Substitutions in a minibinder against a Marinomonas polyketide cyclase

The target was a polyketide cyclase from an unclassified Marinomonas.

Target sequence: MMNIAISVEINTPIKDVWHDMATDFPNIANWYSPVVKSYELPHTPRLSGAPCSGRVCEFTQDEMGLKAAERITQYDEGNKRLEVEVDIINTHSIAMIRGNHASFQLSEISPARTLLIFRAKPELKLLGRVLSPLLQMTLCSQFMDMLNAFKQYSEGLKRAF

Starting binder sequence: SKEKIKEYAKGLIKDLGIMNYYIGKNILRRIEESDEGDEENNKFIKLLKKIRIALSIIMILIYKIFLQ

Modelled complex:
């Protein structure tokens, strides 16, 4: 079973980071360039207290192209924790990954700095299990690119008071 | 069916290509962040380069066998 844990320090207060990441969950296309279009997950019940049911991330301009449906399975604003279950849509059938379970955890380093901890537990197909050392390196790099993009986005926003 | 096998082959080539791309990024990051005298890192970079070549050869073979 593959477990990925990575983190990034964001020079932004924890409440603002939480807004950018969790409250504004569907707007990932605004800051993560591989996602060409993103919107609220349709036809899915929302967890109590969550801002939405989840998001769909489209990675191509083709309606029949690769997408990720990310359903929120835990939303805890008090503890600054968000968990999602990711289903891959319109894959080209042989992806080494069937799906993913991910978590975003924020911790306050200081009033102006936040630690974002991202964890992933990809669900691997047989080929993914055989190639797991290379796949883990690949996924860690992809997820780190995502976290760095989010860091730059959150640090660059002008805030309303 | 033969059409399903071709779709599988196309998807596999794409997945291996993505893997190859990120191994390349890893190599560049290690070169940029490493001191010149780090022998273990240099050996690992050489291994990653060999893996990229192997992945490229595998993708070509898949194309020739299943898509040509």

All structures and effects reported here came from computational prediction, and none was measured.

Trial 1. The substitution p.Leu12Val shortened a residue in binder helix 1 that only grazed target Leu127. The variant ranked level with the starting design, which remained the baseline. Val12 packed against target Ala95 and Leu127, while binder Met19 gained target Thr138 and binder Ile23 gained Leu134. These extra contacts brought no evident advantage.

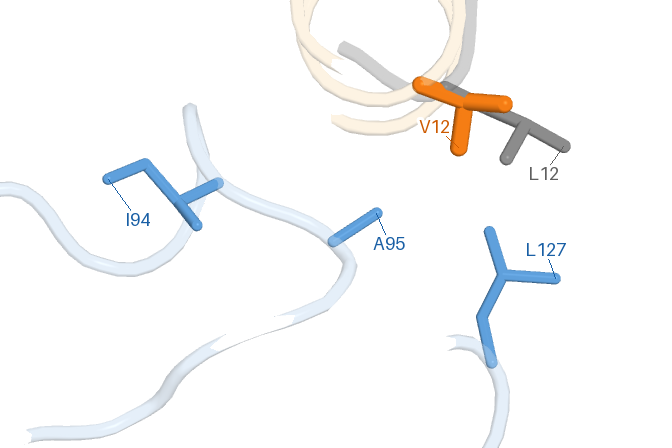
The p.Leu12Val site with target Ile94, Ala95 and Leu127, showing the old side chain in gray, the new one in orange and target residues in blue. Here and below, any dashes link polar atoms that lie close in one sampled model; the text counts only contacts that most of the models share.

Trial 2. In helix 1, p.Asp15Gln was combined with p.Asn26Glu. Asp15 had packed against target Ile94 and Met96 and hydrogen-bonded to the Ala95 backbone, and Asn26 had touched target Met137. The pair was predicted to be harmless but was not adopted. Gln15 kept only Ile94, and Glu26 still met Met137. The hydrogen bond therefore seemed dispensable, unless Glu26 compensated for its loss.

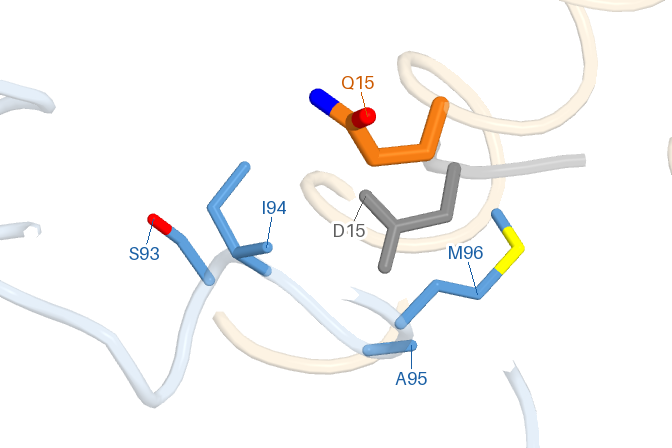
The p.Asp15Gln site with target Ser93, Ile94, Ala95 and Met96.

Trial 3. The single substitution p.Asn26Val replaced the polar amide beside target Met137 with a small, branched hydrocarbon. It ranked lower and was set aside. The variant had no reliable bound arrangement, so contacts could not explain the result; valine ordinarily suits a methionine neighbor.

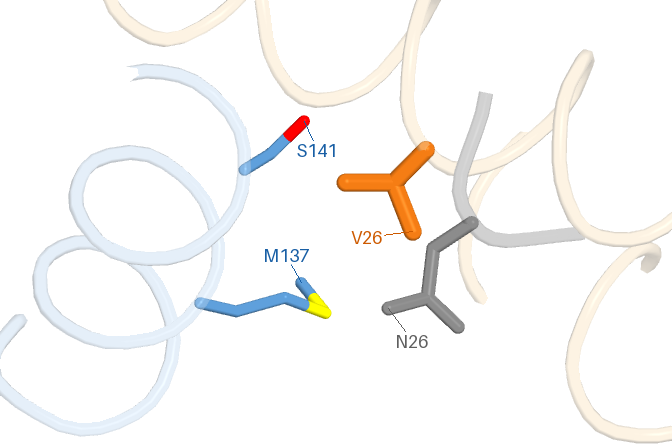
The p.Asn26Val site with target Met137 and Ser141.

Trial 4. Two helix 1 residues changed through p.Tyr8Asn and p.Met19Arg. Tyr8 had rested on target Ile94, and Met19 on target Met96, Leu134 and Leu135. The pair was predicted to impair binding severely, and the binder could not be placed with confidence. A charge in that hydrophobic patch was a plausible cause, although the loss of the Tyr8 ring may also have mattered.

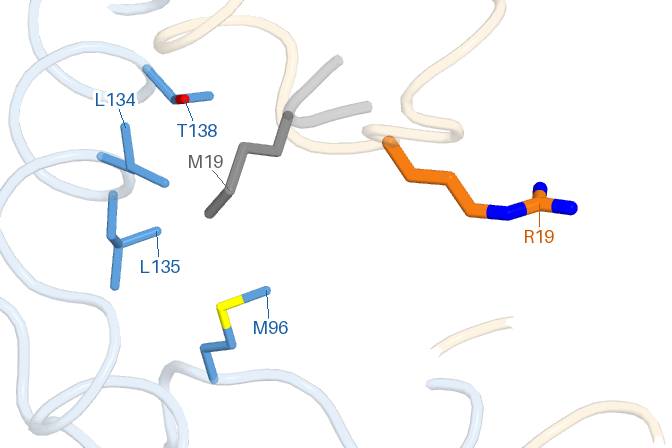
The p.Met19Arg variant overlaid on the baseline pose, with target Met96, Leu134, Leu135 and Thr138.

Trial 5. Here p.Tyr8Lys removed the ring next to target Ile94, and p.Lys25Arg altered the helix 1 residue that formed a salt bridge with target Asp145. The variant ranked below the baseline, and its position on the target was uncertain. Arginine preserves the positive charge, which made position 8 the likelier cause, but neither substitution was tested alone.

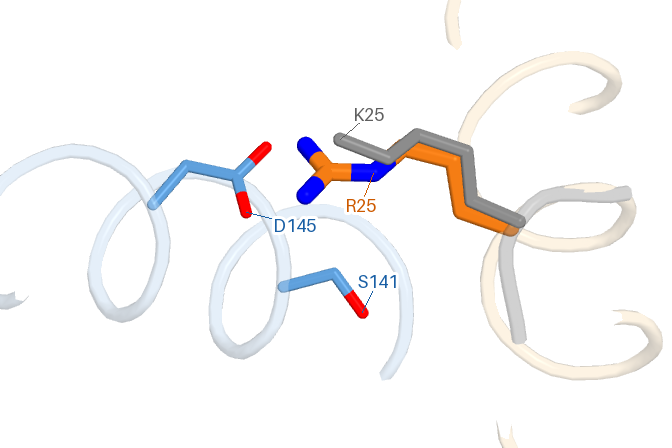
The p.Lys25Arg variant overlaid on the baseline pose, with target Ser141 and Asp145.

Trial 6. The substitutions p.Tyr8Phe and p.Asn26Asp affected the binder residues touching target Ile94 and Met137, respectively. Together they were predicted to be very harmful, leaving no dependable model of the complex. Either the missing hydroxyl or the new charge could have been responsible, although an acidic residue at 26 had been tolerated in trial 2.

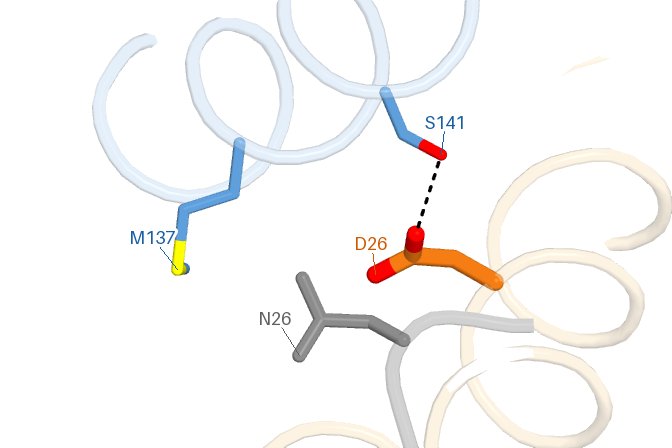
The p.Asn26Asp site with target Met137 and Ser141.

Trial 7. Two acidic residues entered helix 1 through p.Tyr8Asp and p.Gly11Glu. Tyr8 had contacted target Ile94, whereas Gly11 had only brushed target His92. A lower ranking followed, and the binding mode was unresolved. Two carboxylates may have been poor neighbors for the nonpolar Ile94.

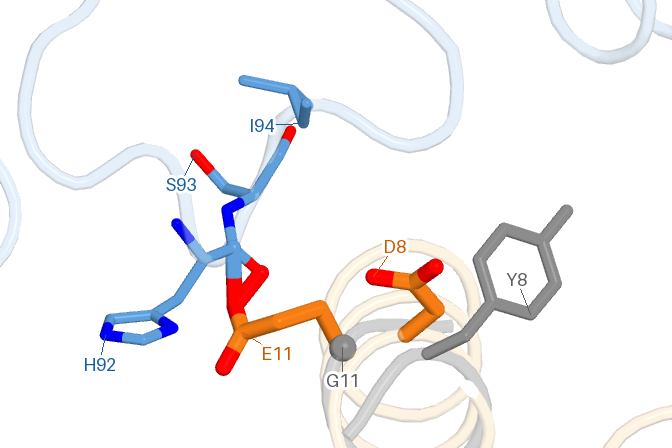
The p.Gly11Glu and p.Tyr8Asp sites with target His92, Ser93 and Ile94.

Trial 8. The substitution p.Tyr8Trp enlarged the ring against target Ile94, while p.Asp15Ile removed the binder carboxylate that bonded to the target Ala95 backbone. The combination was predicted to impair binding and gave no trustworthy placement. Tryptophan may have been too bulky, or isoleucine may have covered backbone groups without offering them a polar partner.

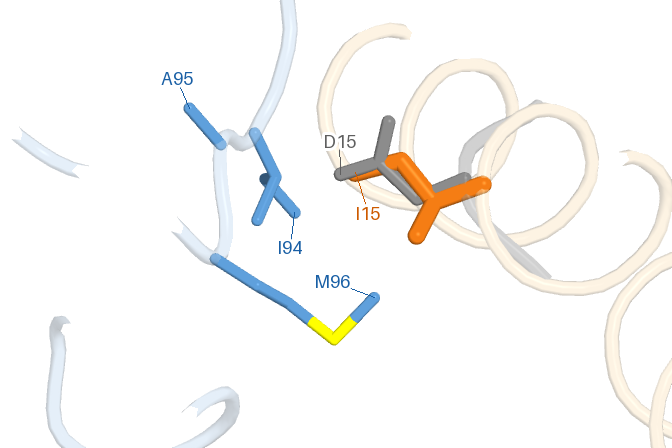
The p.Asp15Ile site with target Ile94, Ala95 and Met96.

Trial 9. Both helices changed, with p.Tyr22Thr in the first and p.Ile51Val in the second. Tyr22 had lain across target Thr138, Ser141 and Gln142, and Ile51 against target Leu134. This variant ranked lower, so the starting design was still the baseline. No clear bound structure emerged, but both side chains were smaller and probably covered less of the target's helical surface.

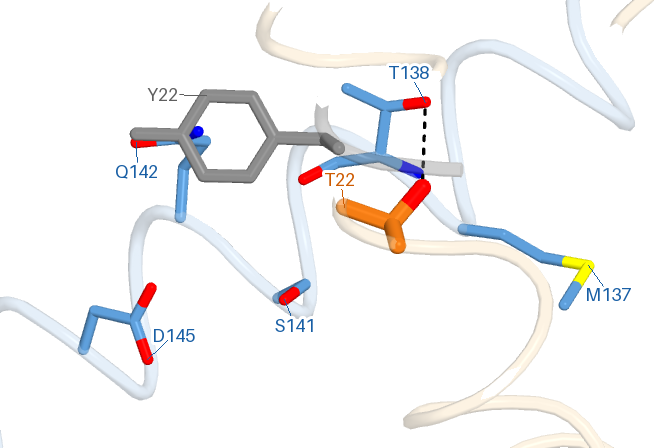
The p.Tyr22Thr site with target Met137, Thr138, Ser141, Gln142 and Asp145.

Trial 10. In helix 1, p.Gly11Ala was paired with p.Lys14Phe. Gly11 had made marginal contact with target His92, and Lys14 had no consistent partner. The pair was predicted to improve binding and became the baseline. Ala11 packed against target Ser93 and Ile94, and Phe14 also met Ile94. Binder Asp15 gained a hydrogen bond to the target Met96 backbone, and binder Met19 reached Thr138. Nonpolar cover for Ile94 and a steadier helix from alanine were both plausible reasons, though the two substitutions were not separated.

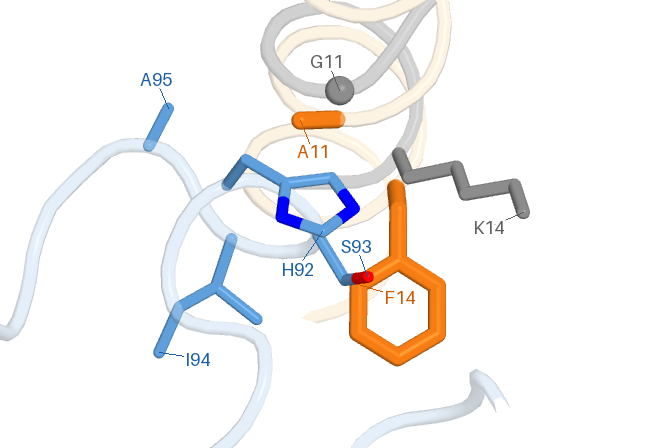
The p.Gly11Ala and p.Lys14Phe sites with target His92, Ser93, Ile94 and Ala95.

Trial 11. On this baseline, p.Asn26Trp placed a large aromatic residue where asparagine had touched target Met137. It was predicted to be harmful and was dropped. Trp26 still packed against Met137 but found no further partner, suggesting that the site had no use for the added bulk.

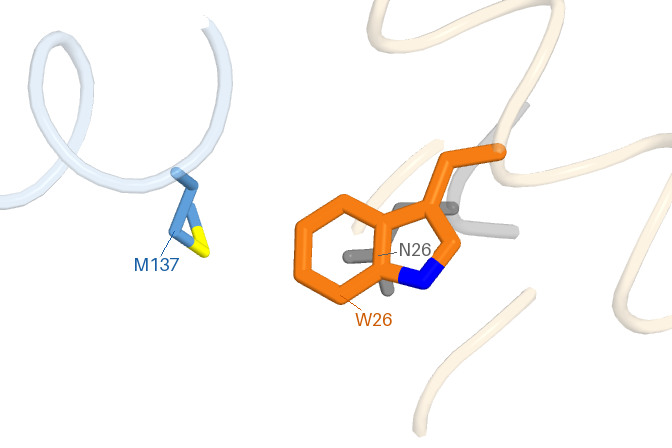
The p.Asn26Trp site with target Met137.

Trial 12. The substitution p.Met19Ala truncated the binder side chain lying against target Met96, Leu134, Leu135 and Thr138, and p.Asn26His altered the neighbor of target Met137. The variant ranked far lower and could not be positioned reliably. Alanine probably left the hydrophobic patch unfilled, although His26 may have contributed.

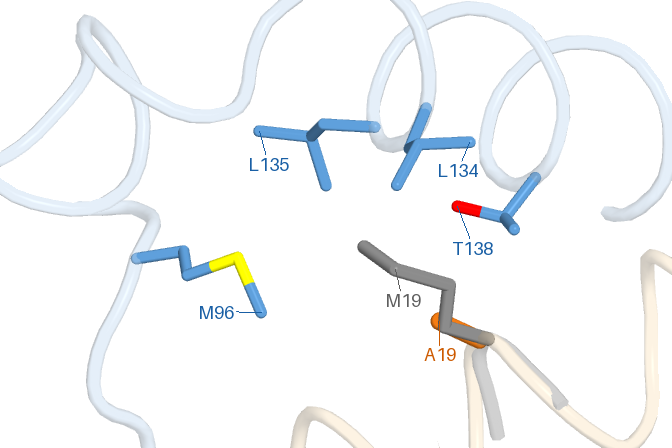
The p.Met19Ala site with target Met96, Leu134, Leu135 and Thr138.

Trial 13. Two conservative substitutions, p.Met19Leu and p.Tyr22Phe, were combined. Met19 had occupied the patch around target Leu134 and Leu135, and Tyr22 had touched target Thr138, Ser141 and Gln142. A large loss of binding was predicted, with no well-defined complex. Branched leucine may not have reproduced methionine's fit, or the polar surface may have favored tyrosine's hydroxyl.

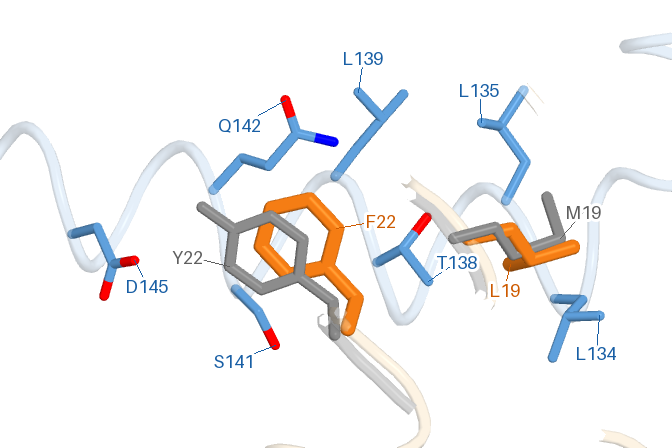
The p.Met19Leu and p.Tyr22Phe variant overlaid on the baseline pose, with target Leu134, Leu135, Thr138, Leu139, Ser141, Gln142 and Asp145.

Trial 14. Helix 1 received p.Tyr8Glu and p.Leu16His. In the current baseline, Tyr8 only skimmed target Ala95 and Leu127, and Leu16 lightly touched target Met96. The pair ranked far below the baseline, and its placement was doubtful. Such slight contacts did not explain the loss; the polar replacements may have disturbed the binder's own packing.

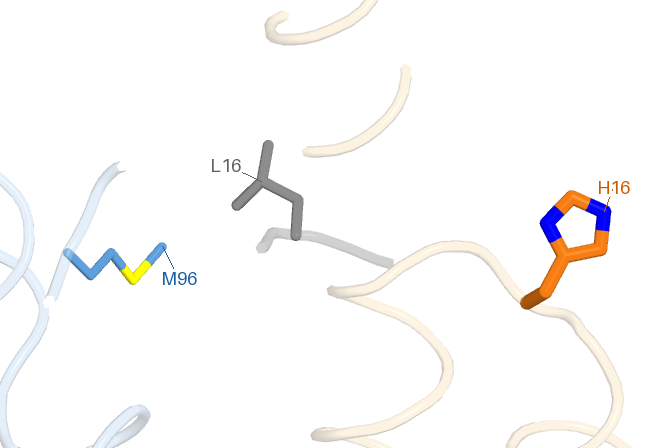
The p.Leu16His variant overlaid on the baseline pose, with target Met96.

Trial 15. The lone substitution p.Met19Tyr changed the binder residue contacting target Met96, Leu134, Leu135 and Thr138. It was predicted to be strongly harmful, and no credible bound structure resulted. This isolated position 19 as sensitive. Together with the arginine, alanine and leucine variants, it suggested a site suited to a long, flexible, unbranched and nonpolar side chain.

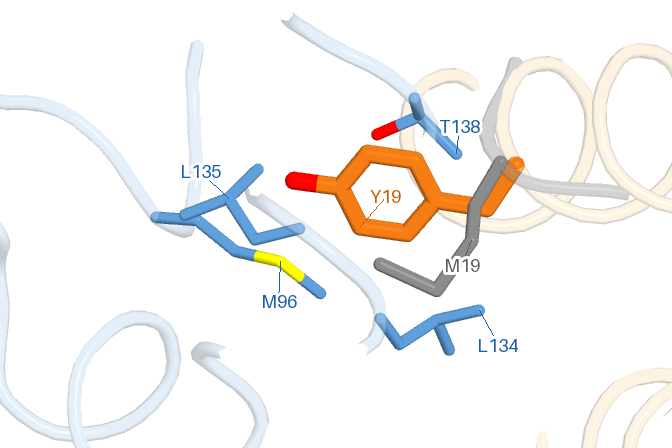
The p.Met19Tyr site with target Met96, Leu134, Leu135 and Thr138.

Trial 16. The substitution p.Asn26Val, beside target Met137, was repeated on the baseline carrying Ala11 and Phe14. This time it ranked higher and was retained. Val26 packed against Met137, and binder Ile23 gained target Thr138. The contrast with trial 3 implied a dependence on context: compact nonpolar packing here may have helped only once the helix was better anchored at target Ile94.

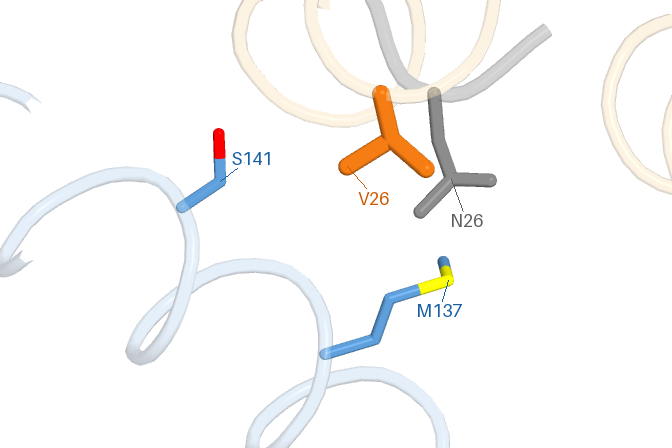
The p.Asn26Val site with target Met137 and Ser141.

Trial 17. In helix 1, p.Leu12Val was combined with p.Glu32Lys. Leu12 had by then packed against target Leu127, while Glu32 had no stable target contact. The pair was predicted to improve binding greatly and became the baseline. Val12 kept Leu127, Lys32 found no steady partner, and binder Ala11 gained target Ala95. These small differences did not account for the size of the effect. Valine alone had been neutral on the starting design, so the charge reversal, the altered background or both may have mattered.

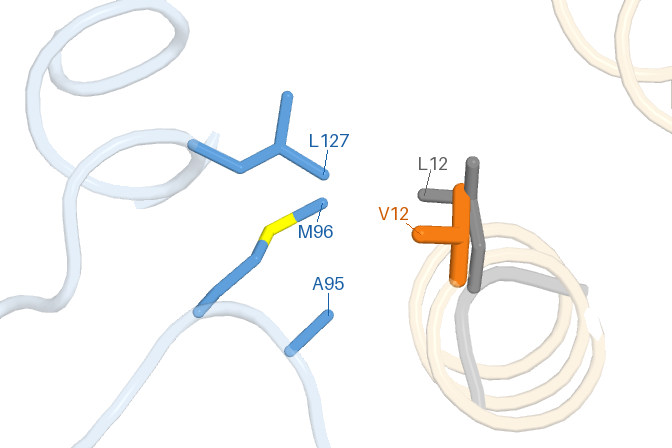
The p.Leu12Val site with target Ala95, Met96 and Leu127.

The best design carried p.Gly11Ala, p.Leu12Val, p.Lys14Phe, p.Asn26Val and p.Glu32Lys. It ranked far higher than the starting design, and its interface was predicted with confidence.

Final binder sequence: SKEKIKEYAKAVIFDLGIMNYYIGKVILRRIKESDEGDEENNKFIKLLKKIRIALSIIMILIYKIFLQ

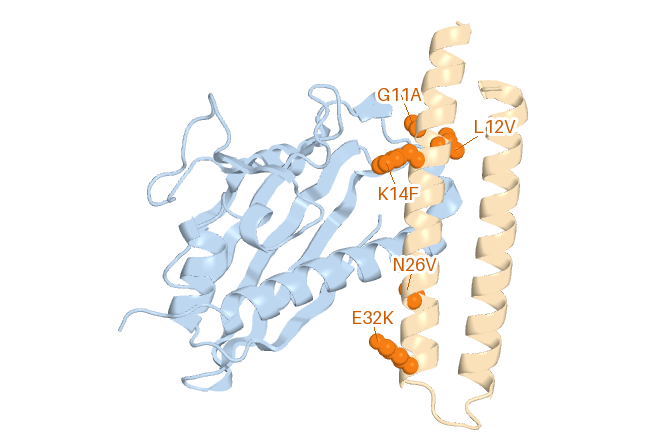
The final complex, with the target in pale blue, the binder in pale orange and the side chains that differ from the start as orange spheres.

Overall, the predictions favored a binder whose first helix spanned two target regions. At the first, target residues 92–96, they favored small Ala11 and aromatic Phe14 against Ile94, with polar Asp15 bonding to the backbone and Val12 on nearby Leu127. At the second, the helical surface from Leu134 to Asp145, they favored flexible Met19 on Leu134, Leu135 and adjacent Met96, Tyr22 across Thr138, Ser141 and Gln142, and positively charged Lys25 opposite Asp145. Nonpolar binder residues completed this face: Ile23 and Ile51 on Leu134, and Phe44, Leu48 and compact Val26 on Met137, the last helping only after positions 11 and 14 had changed. Lys32 belonged to the favored design without a clear role.

The predictions disfavored tryptophan at binder position 26 and every variant that replaced Met19, Tyr22 or Tyr8, although among those three only Met19 was changed alone.